# A minibinder against the helix and strand face of a RidA family protein

A methionine, flexible and hydrophobic, sat in the middle of a short stretch of strand on the target, a RidA family protein. Beside it ran a helical surface rich in alanine, with a glutamine at one end and two arginines near the other.

Target sequence: MKNRIFAGVPSEEMAGYAKAVIVGTTVYVSGTTGRDPDTGNFPDNAAQQARNALASIDKALRQAGGSLANAVVSRVYVVDQACAADVTAVLGEVFRDIRPTSTMLICEIPAPGAKVEIEITASLEC

Starting binder sequence: MVRIYRAKLGDNNFILKAETDDDGRVTAHLYYDDDPDDLFFRIFFRNEESFNRFLSHFDGYERIR

This is the structural model for those sequences.
Amino acid sequence: MKNRIFAGVPSEEMAGYAKAVIVGTTVYVSGTTGRDPDTGNFPDNAAQQARNALASIDKALRQAGGSLANAVVSRVYVVDQACAADVTAVLGEVFRDIRPTSTMLICEIPAPGAKVEIEITASLEC
Amino acid sequence: MVRIYRAKLGDNNFILKAETDDDGRVTAHLYYDDDPDDLFFRIFFRNEESFNRFLSHFDGYERIR
Repeated sequence: MKNRIFAGVPSEEMAGYAKAVIVGTTVYVSGTTGRDPDTGNFPDNAAQQARNALASIDKALRQAGGSLANAVVSRVYVVDQACAADVTAVLGEVFRDIRPTSTMLICEIPAPGAKVEIEITASLEC
Repeated sequence: MVRIYRAKLGDNNFILKAETDDDGRVTAHLYYDDDPDDLFFRIFFRNEESFNRFLSHFDGYERIR
């Protein structure tokens, strides 16, 4: 039986997904957008959205017994070139000593107002 | 065609290696400038204009090859 972690947001029920799934020592964290945890709204600044998304991912990883330091794969989706640069600056700071593999794509993100979405796979053995 | 830039963004300096394929798509490989053997990440662009627009948002850059 797989261990599932839920953030407790309505979309988890509506779209049938978990925030994270633990399989052995591997943690698969769902793509996460950067809503402000206090207001539920997206900040205008893509860098702040990235920080919010990473904090939300870190919270889920801590419930799994890890943290963002356990990240091994990062997939990043941004809506345009300016957002790509803003988010790159954040990732350059946050991941400097973690060094997951990482790919960034410029693409549409379905949630209105989202400028970035981050998907992390982590290993509790690192 | 491969182009190499040194570029500043936030608190970091990066090396960017940009390669354009036969279809005009650009793949950029980014490295921290003090660790150029370890890929930080890749980013893909539809064309040169898109890559140049991304680069224009850096705090400063120079082509070194």

All mutations were in the 65-residue binder, and residues numbered 81 or higher belong to the target. The structures were modelled and the binding effects predicted from them, so nothing here was measured.

## Along the alanine-rich helix

Binding-wise, the Leu9Lys variant was predicted to be improved, and it became the running best. The starting design had no reliable placement on the target, whereas Lys9, on the binder's first strand, lay against target Ala85, Asp86 and Ala89 and formed a salt bridge with Asp86. That charge pairing, which leucine cannot offer, probably helped settle the binder.

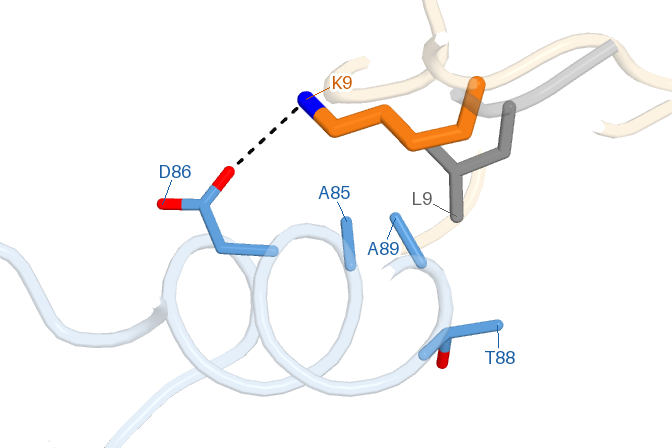
Leu9Lys near target Ala85, Asp86, Thr88 and Ala89, with the old side chain gray, the new one orange and target residues blue. Only one of the repeated predictions is pictured each time, with dashes for its possible hydrogen bonds; a bond that most other predictions lack is treated as absent in the text.

With Arg53Phe applied, predicted binding was sharply reduced. Arg53, on the binder's helix, had rested against target Gln81, and the candidate lost any dependable pose. An aromatic ring may have been a poor partner for that polar amide.

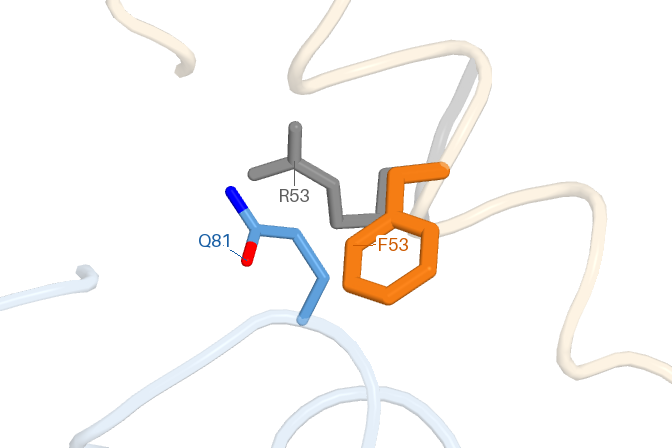
Arg53Phe beside target Gln81.

Once Phe58Val was in the sequence, computed affinity was much lower. Phe58, in the loop after the binder's helix, had covered target Ala85, and with valine no convincing complex emerged. Alanine projects very little, so a short partner probably could not reach it.

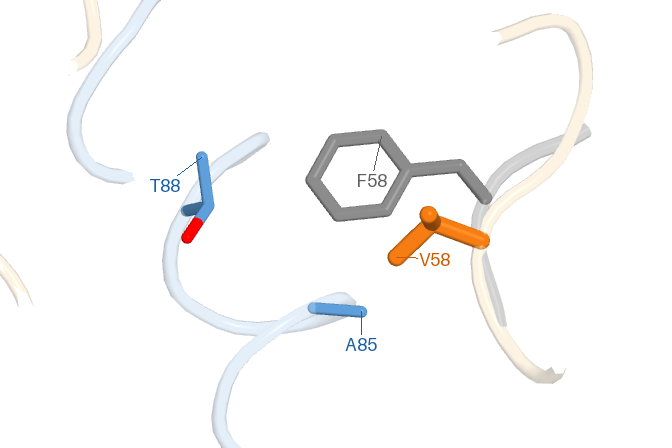
Phe58Val laid onto the earlier pose, with target Ala85 and Thr88.

The prediction for Phe58Tyr was that binding was far down. Tyrosine retained the ring that had met target Ala85, yet the binder's placement became uncertain. The added hydroxyl may have been crowded or costly to bury.

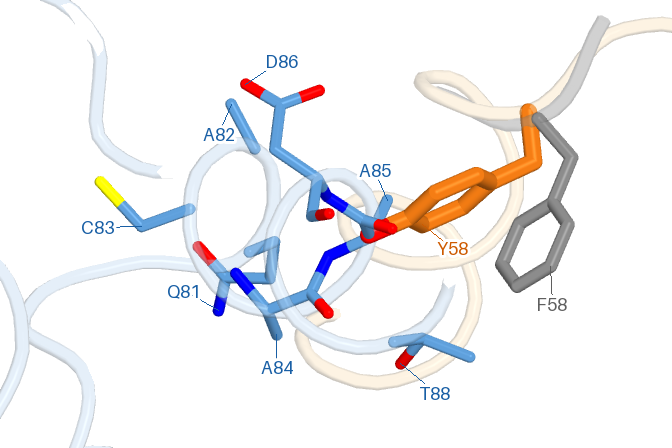
Phe58Tyr laid onto the earlier pose, with target Gln81 through Asp86 and Thr88.

## Between the helix and the methionine

The Ile43Leu variant was badly impaired in predicted binding. Ile43, on the binder's fourth strand, had touched target Met104, and the leucine candidate had no well-defined pose. The two residues are the same size, so isoleucine's shape or its preference for strands may have mattered.

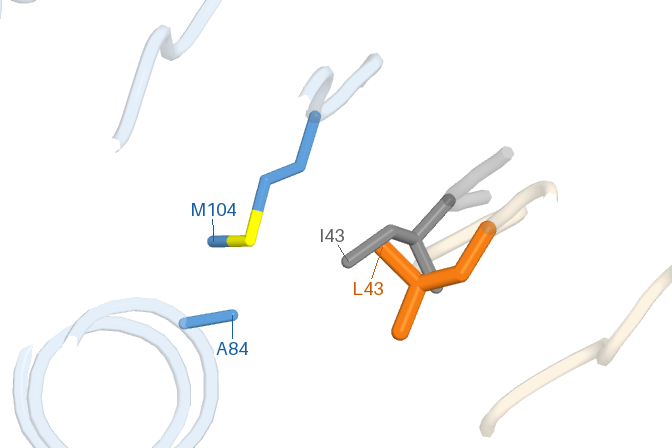
Ile43Leu with target Ala84 and Met104.

With Phe54Leu applied, binding was expected to be greatly reduced. From the binder's helix, Phe54 had spanned target Gln81, Ala84 and Ala85. Leucine gave no trustworthy arrangement, perhaps because this patch needed the broad face of a ring.

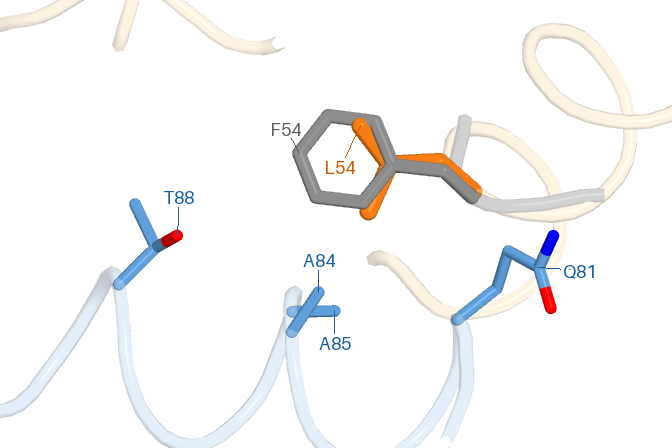
Phe54Leu with target Gln81, Ala84, Ala85 and Thr88.

## The arginine end

Once Asp35Tyr was in the sequence, modelled affinity was essentially unchanged, and the mutation was not kept. This binder loop residue traded a salt bridge with target Arg99 for glancing contact with Arg96 and Arg99. Binder Asn12 also gained a hydrogen bond to the backbone of target Ala89, so the cost of losing the bridge was either small or offset.

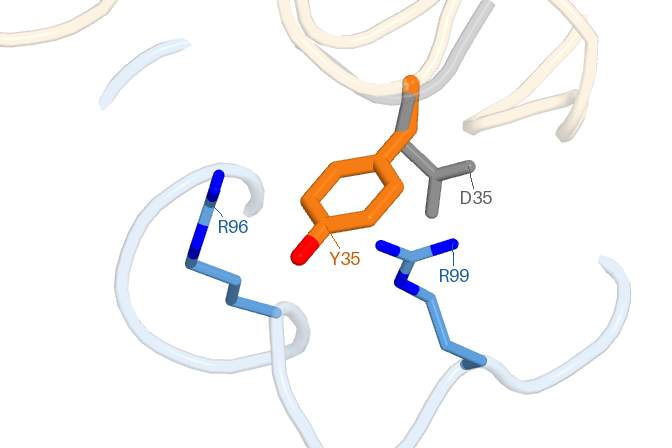
Asp35Tyr near target Arg96 and Arg99.

For Tyr32Ser, the computed call was binding steeply down. Tyr32, on the binder's third strand, had hydrogen-bonded to the backbone of target Gly92 and Arg96 while lying against both and Arg99. The serine candidate could not be placed reliably, presumably because it lacked the ring and its hydroxyl fell short.

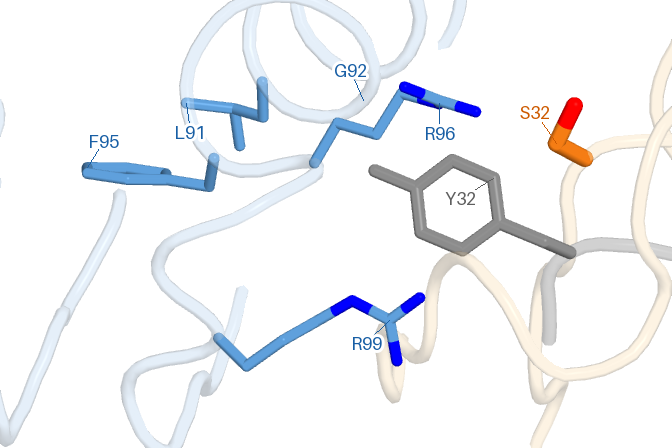
Tyr32Ser with target Leu91, Gly92, Phe95, Arg96 and Arg99.

## Around the glutamine

Binding-wise, Ser50Ala was predicted to be severely impaired. Ser50, on the binder's helix, had hydrogen-bonded to target Gln81, and alanine left the pose unresolved. Only a hydroxyl was removed, which suggests that this bond mattered.

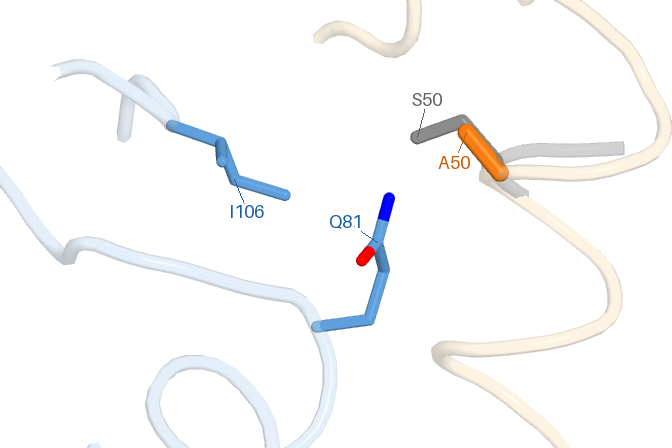
Ser50Ala with target Gln81 and Ile106.

With Phe54Trp applied, modelled binding was much reduced. The phenylalanine's fit over target Gln81, Ala84 and Ala85 gave way to an uncertain complex. Since smaller leucine and larger tryptophan both fared poorly, the patch seemed to select for shape.

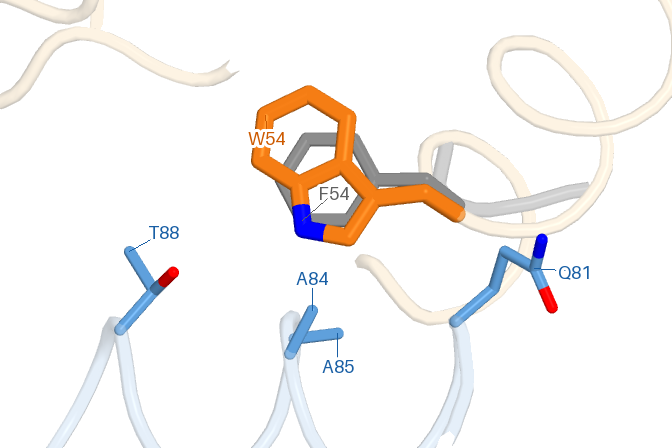
Phe54Trp laid onto the earlier pose, with target Gln81, Ala84, Ala85 and Thr88.

## The paired strands and a nearby loop

Once Phe41Leu was in the sequence, predicted affinity was much higher, and this candidate, still carrying Lys9, became the running best. On the binder's fourth strand, Phe41 had contacted target Thr88, Ser102 and Met104; leucine kept these and added Thr103. Binder Asn12 also gained a hydrogen bond to the backbone of target Ala89 and contact with Gly92. The smaller side chain may have let the binder seat more closely between helix and strand.

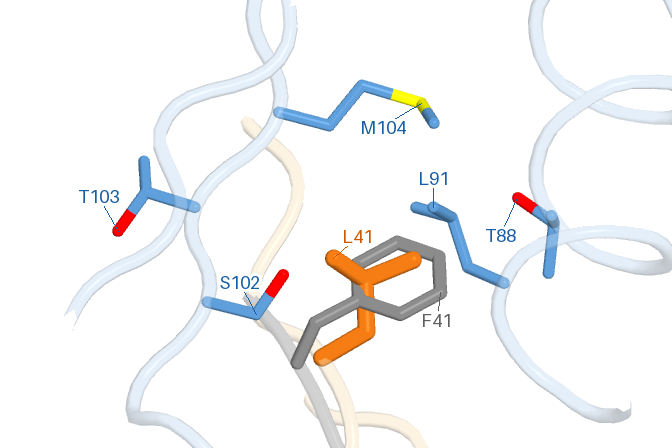
Phe41Leu among target Thr88, Leu91, Ser102, Thr103 and Met104.

The call for Asn47Asp was flat predicted binding, and it was not carried forward. Neither residue made a persistent target contact from this binder loop, which probably explains why the charge mattered little.

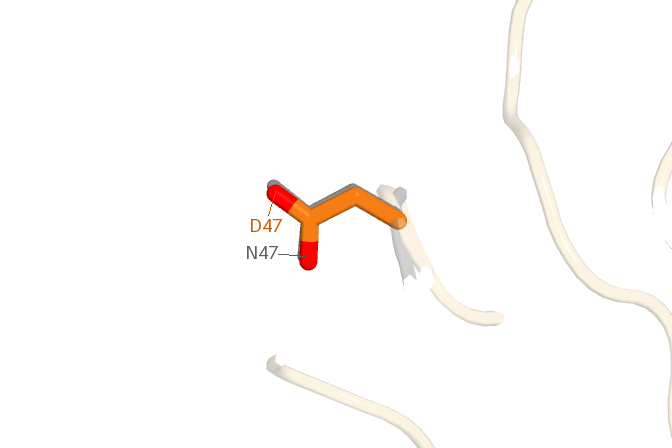
Asn47Asp, with no target residue near enough to draw.

The Leu41Asp variant was heavily impaired in computed binding. Aspartate hydrogen-bonded to target Ser102 but gave up leucine's packing against Thr88 and Ser102 through Met104. Binder Asn12 lost its hold on Ala89 and Gly92, and Phe14 left Thr88. New contacts, including a hydrogen bond from binder Arg42 to target Thr103, apparently could not pay for putting a charge where a hydrophobic side chain had fitted.

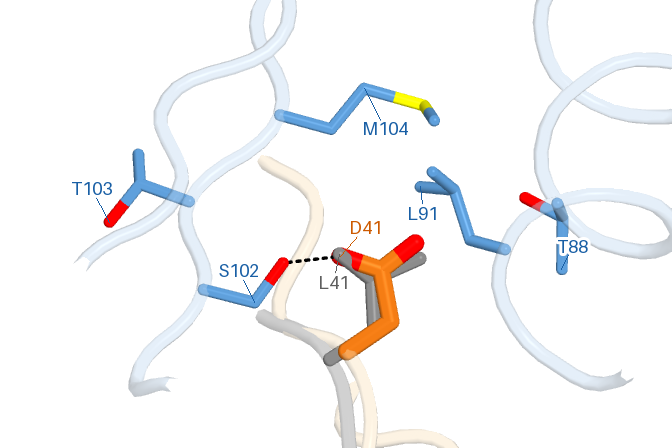
Leu41Asp among target Thr88, Leu91, Ser102, Thr103 and Met104.

## Helix against helix

With His57Ile applied, binding was predicted to fall a long way. His57, at the end of the binder's helix, had leaned on target Ala82, and isoleucine yielded no credible pose. That contact alone does not explain so large a loss.

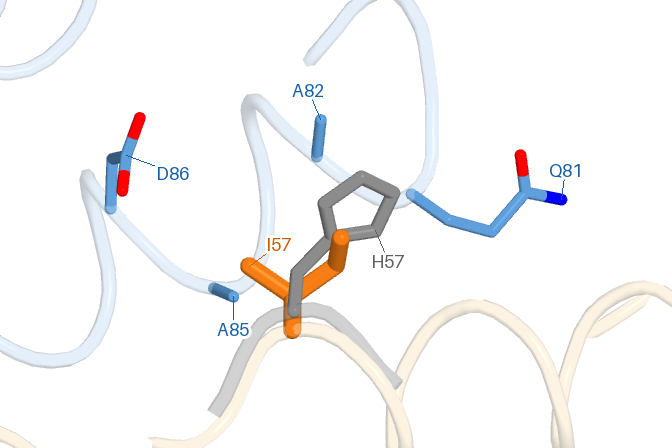
His57Ile with target Gln81, Ala82, Ala85 and Asp86.

Once Arg53Glu was in place, expected affinity was about the same, and the running best kept arginine. Glutamate lay against target Gln81 just as arginine had. Taken with the phenylalanine result, this suggested a need for a flexible polar side chain, whatever its charge.

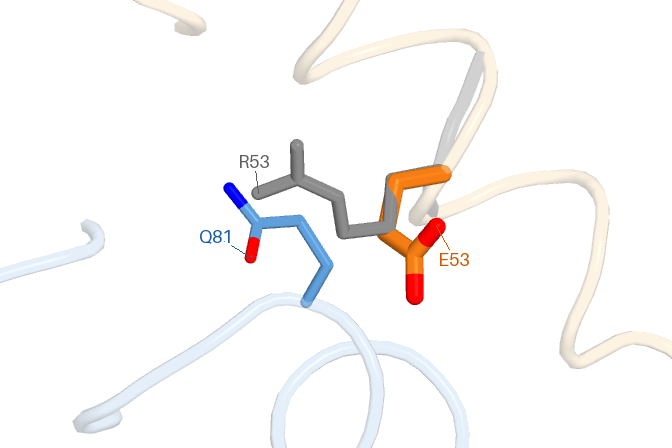
Arg53Glu beside target Gln81.

## Over the helix glycine

For Phe14Trp, the prediction was roughly flat binding, so phenylalanine stayed. On the binder's second strand, the larger ring kept contact with target Thr88 and extended to Gly92. Binder Asn12 exchanged its Ala89 and Gly92 contacts for a hydrogen bond to Arg96, and Lys9 came off Ala89. Gains and losses plausibly cancelled.

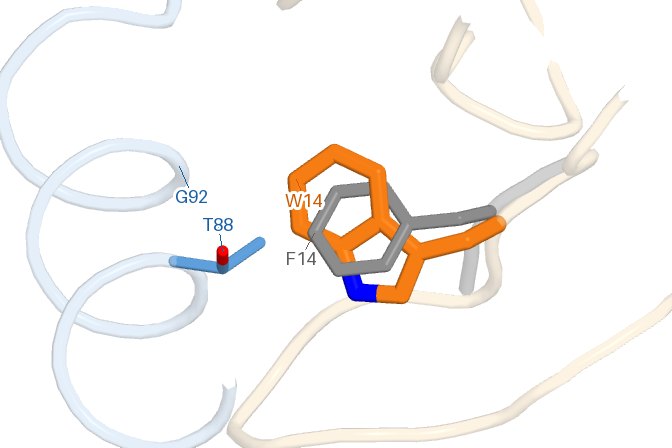
Phe14Trp with target Thr88 and Gly92.

Binding-wise, Tyr32Ala was modelled as greatly impaired. Alanine made no lasting target contact, losing tyrosine's hydrogen bonds and its packing on Gly92, Arg96 and Arg99. Binder Asp34 lost its salt bridge to Arg96, and Asn12 left Ala89 and Gly92, although Lys9 and Phe40 gained some packing. As with serine, a short side chain seemed unable to secure this end of the interface.

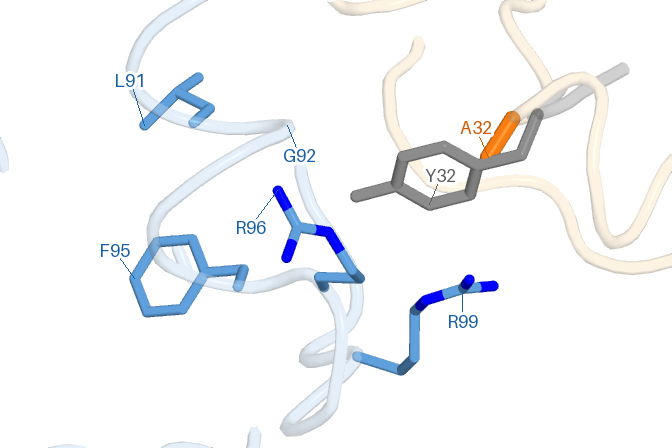
Tyr32Ala with target Leu91, Gly92, Phe95, Arg96 and Arg99.

With Asn12Leu applied, predicted binding was more or less maintained, and the running best stood. On the binder's second strand, leucine replaced the hydrogen bond to target Ala89 with packing across Ala89, Gly92 and Glu93. Binder Tyr32 lost its bond to the Arg96 backbone, while Lys9 gained packing against Asp86. Extra surface contact may have made up for the missing bonds.

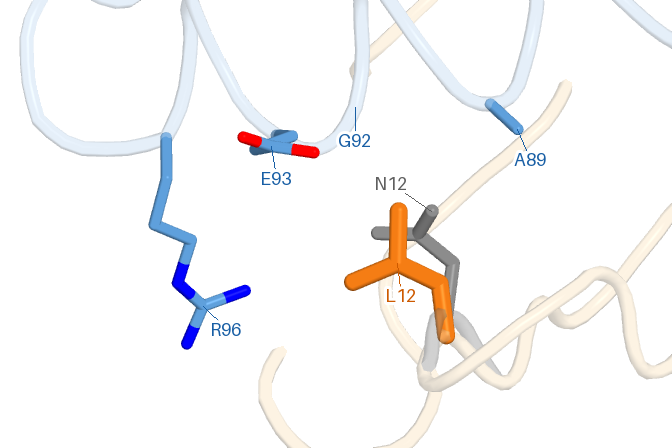
Asn12Leu with target Ala89, Gly92, Glu93 and Arg96.

## The whole interface

The best design overall carried Leu9Lys and Phe41Leu, and it was predicted to bind far better than the start, with a confidently modelled interface.

Final binder sequence: MVRIYRAKKGDNNFILKAETDDDGRVTAHLYYDDDPDDLFLRIFFRNEESFNRFLSHFDGYERIR

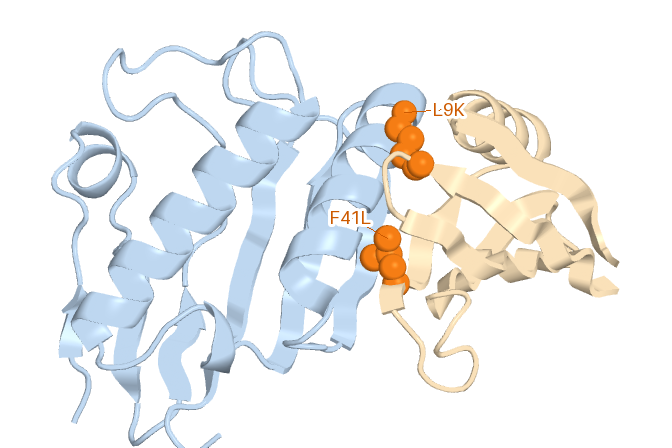
The final complex, with the target pale blue, the binder pale orange and the side chains from Leu9Lys and Phe41Leu as orange spheres.

The predictions favored a binder that engaged the target's helix and strand together. Along the strand, the backbones of binder Arg42 and Phe44 paired with the target at Ser102 and Met104. The preferred side chains there were aliphatic: leucine at binder position 41 and isoleucine at 43.

Along the target's helix, the models favored binder Lys9 opposite Asp86, phenylalanines at 54 and 58 over the alanines, His57 against Ala82, and Ser50 bonded to Gln81. At the arginine end, they favored a tyrosine at binder position 32, long enough to reach the target backbone.

Binder positions 12, 14, 35 and 47 each tolerated the one substitution tried, and 53 accepted either charge. On these predictions, the changes to avoid were shortening Tyr32, putting an acid at 41 or a phenyl ring at 53, and replacing His57 with isoleucine. Even conservative-looking swaps at 43, 50, 54 and 58 carried large predicted costs.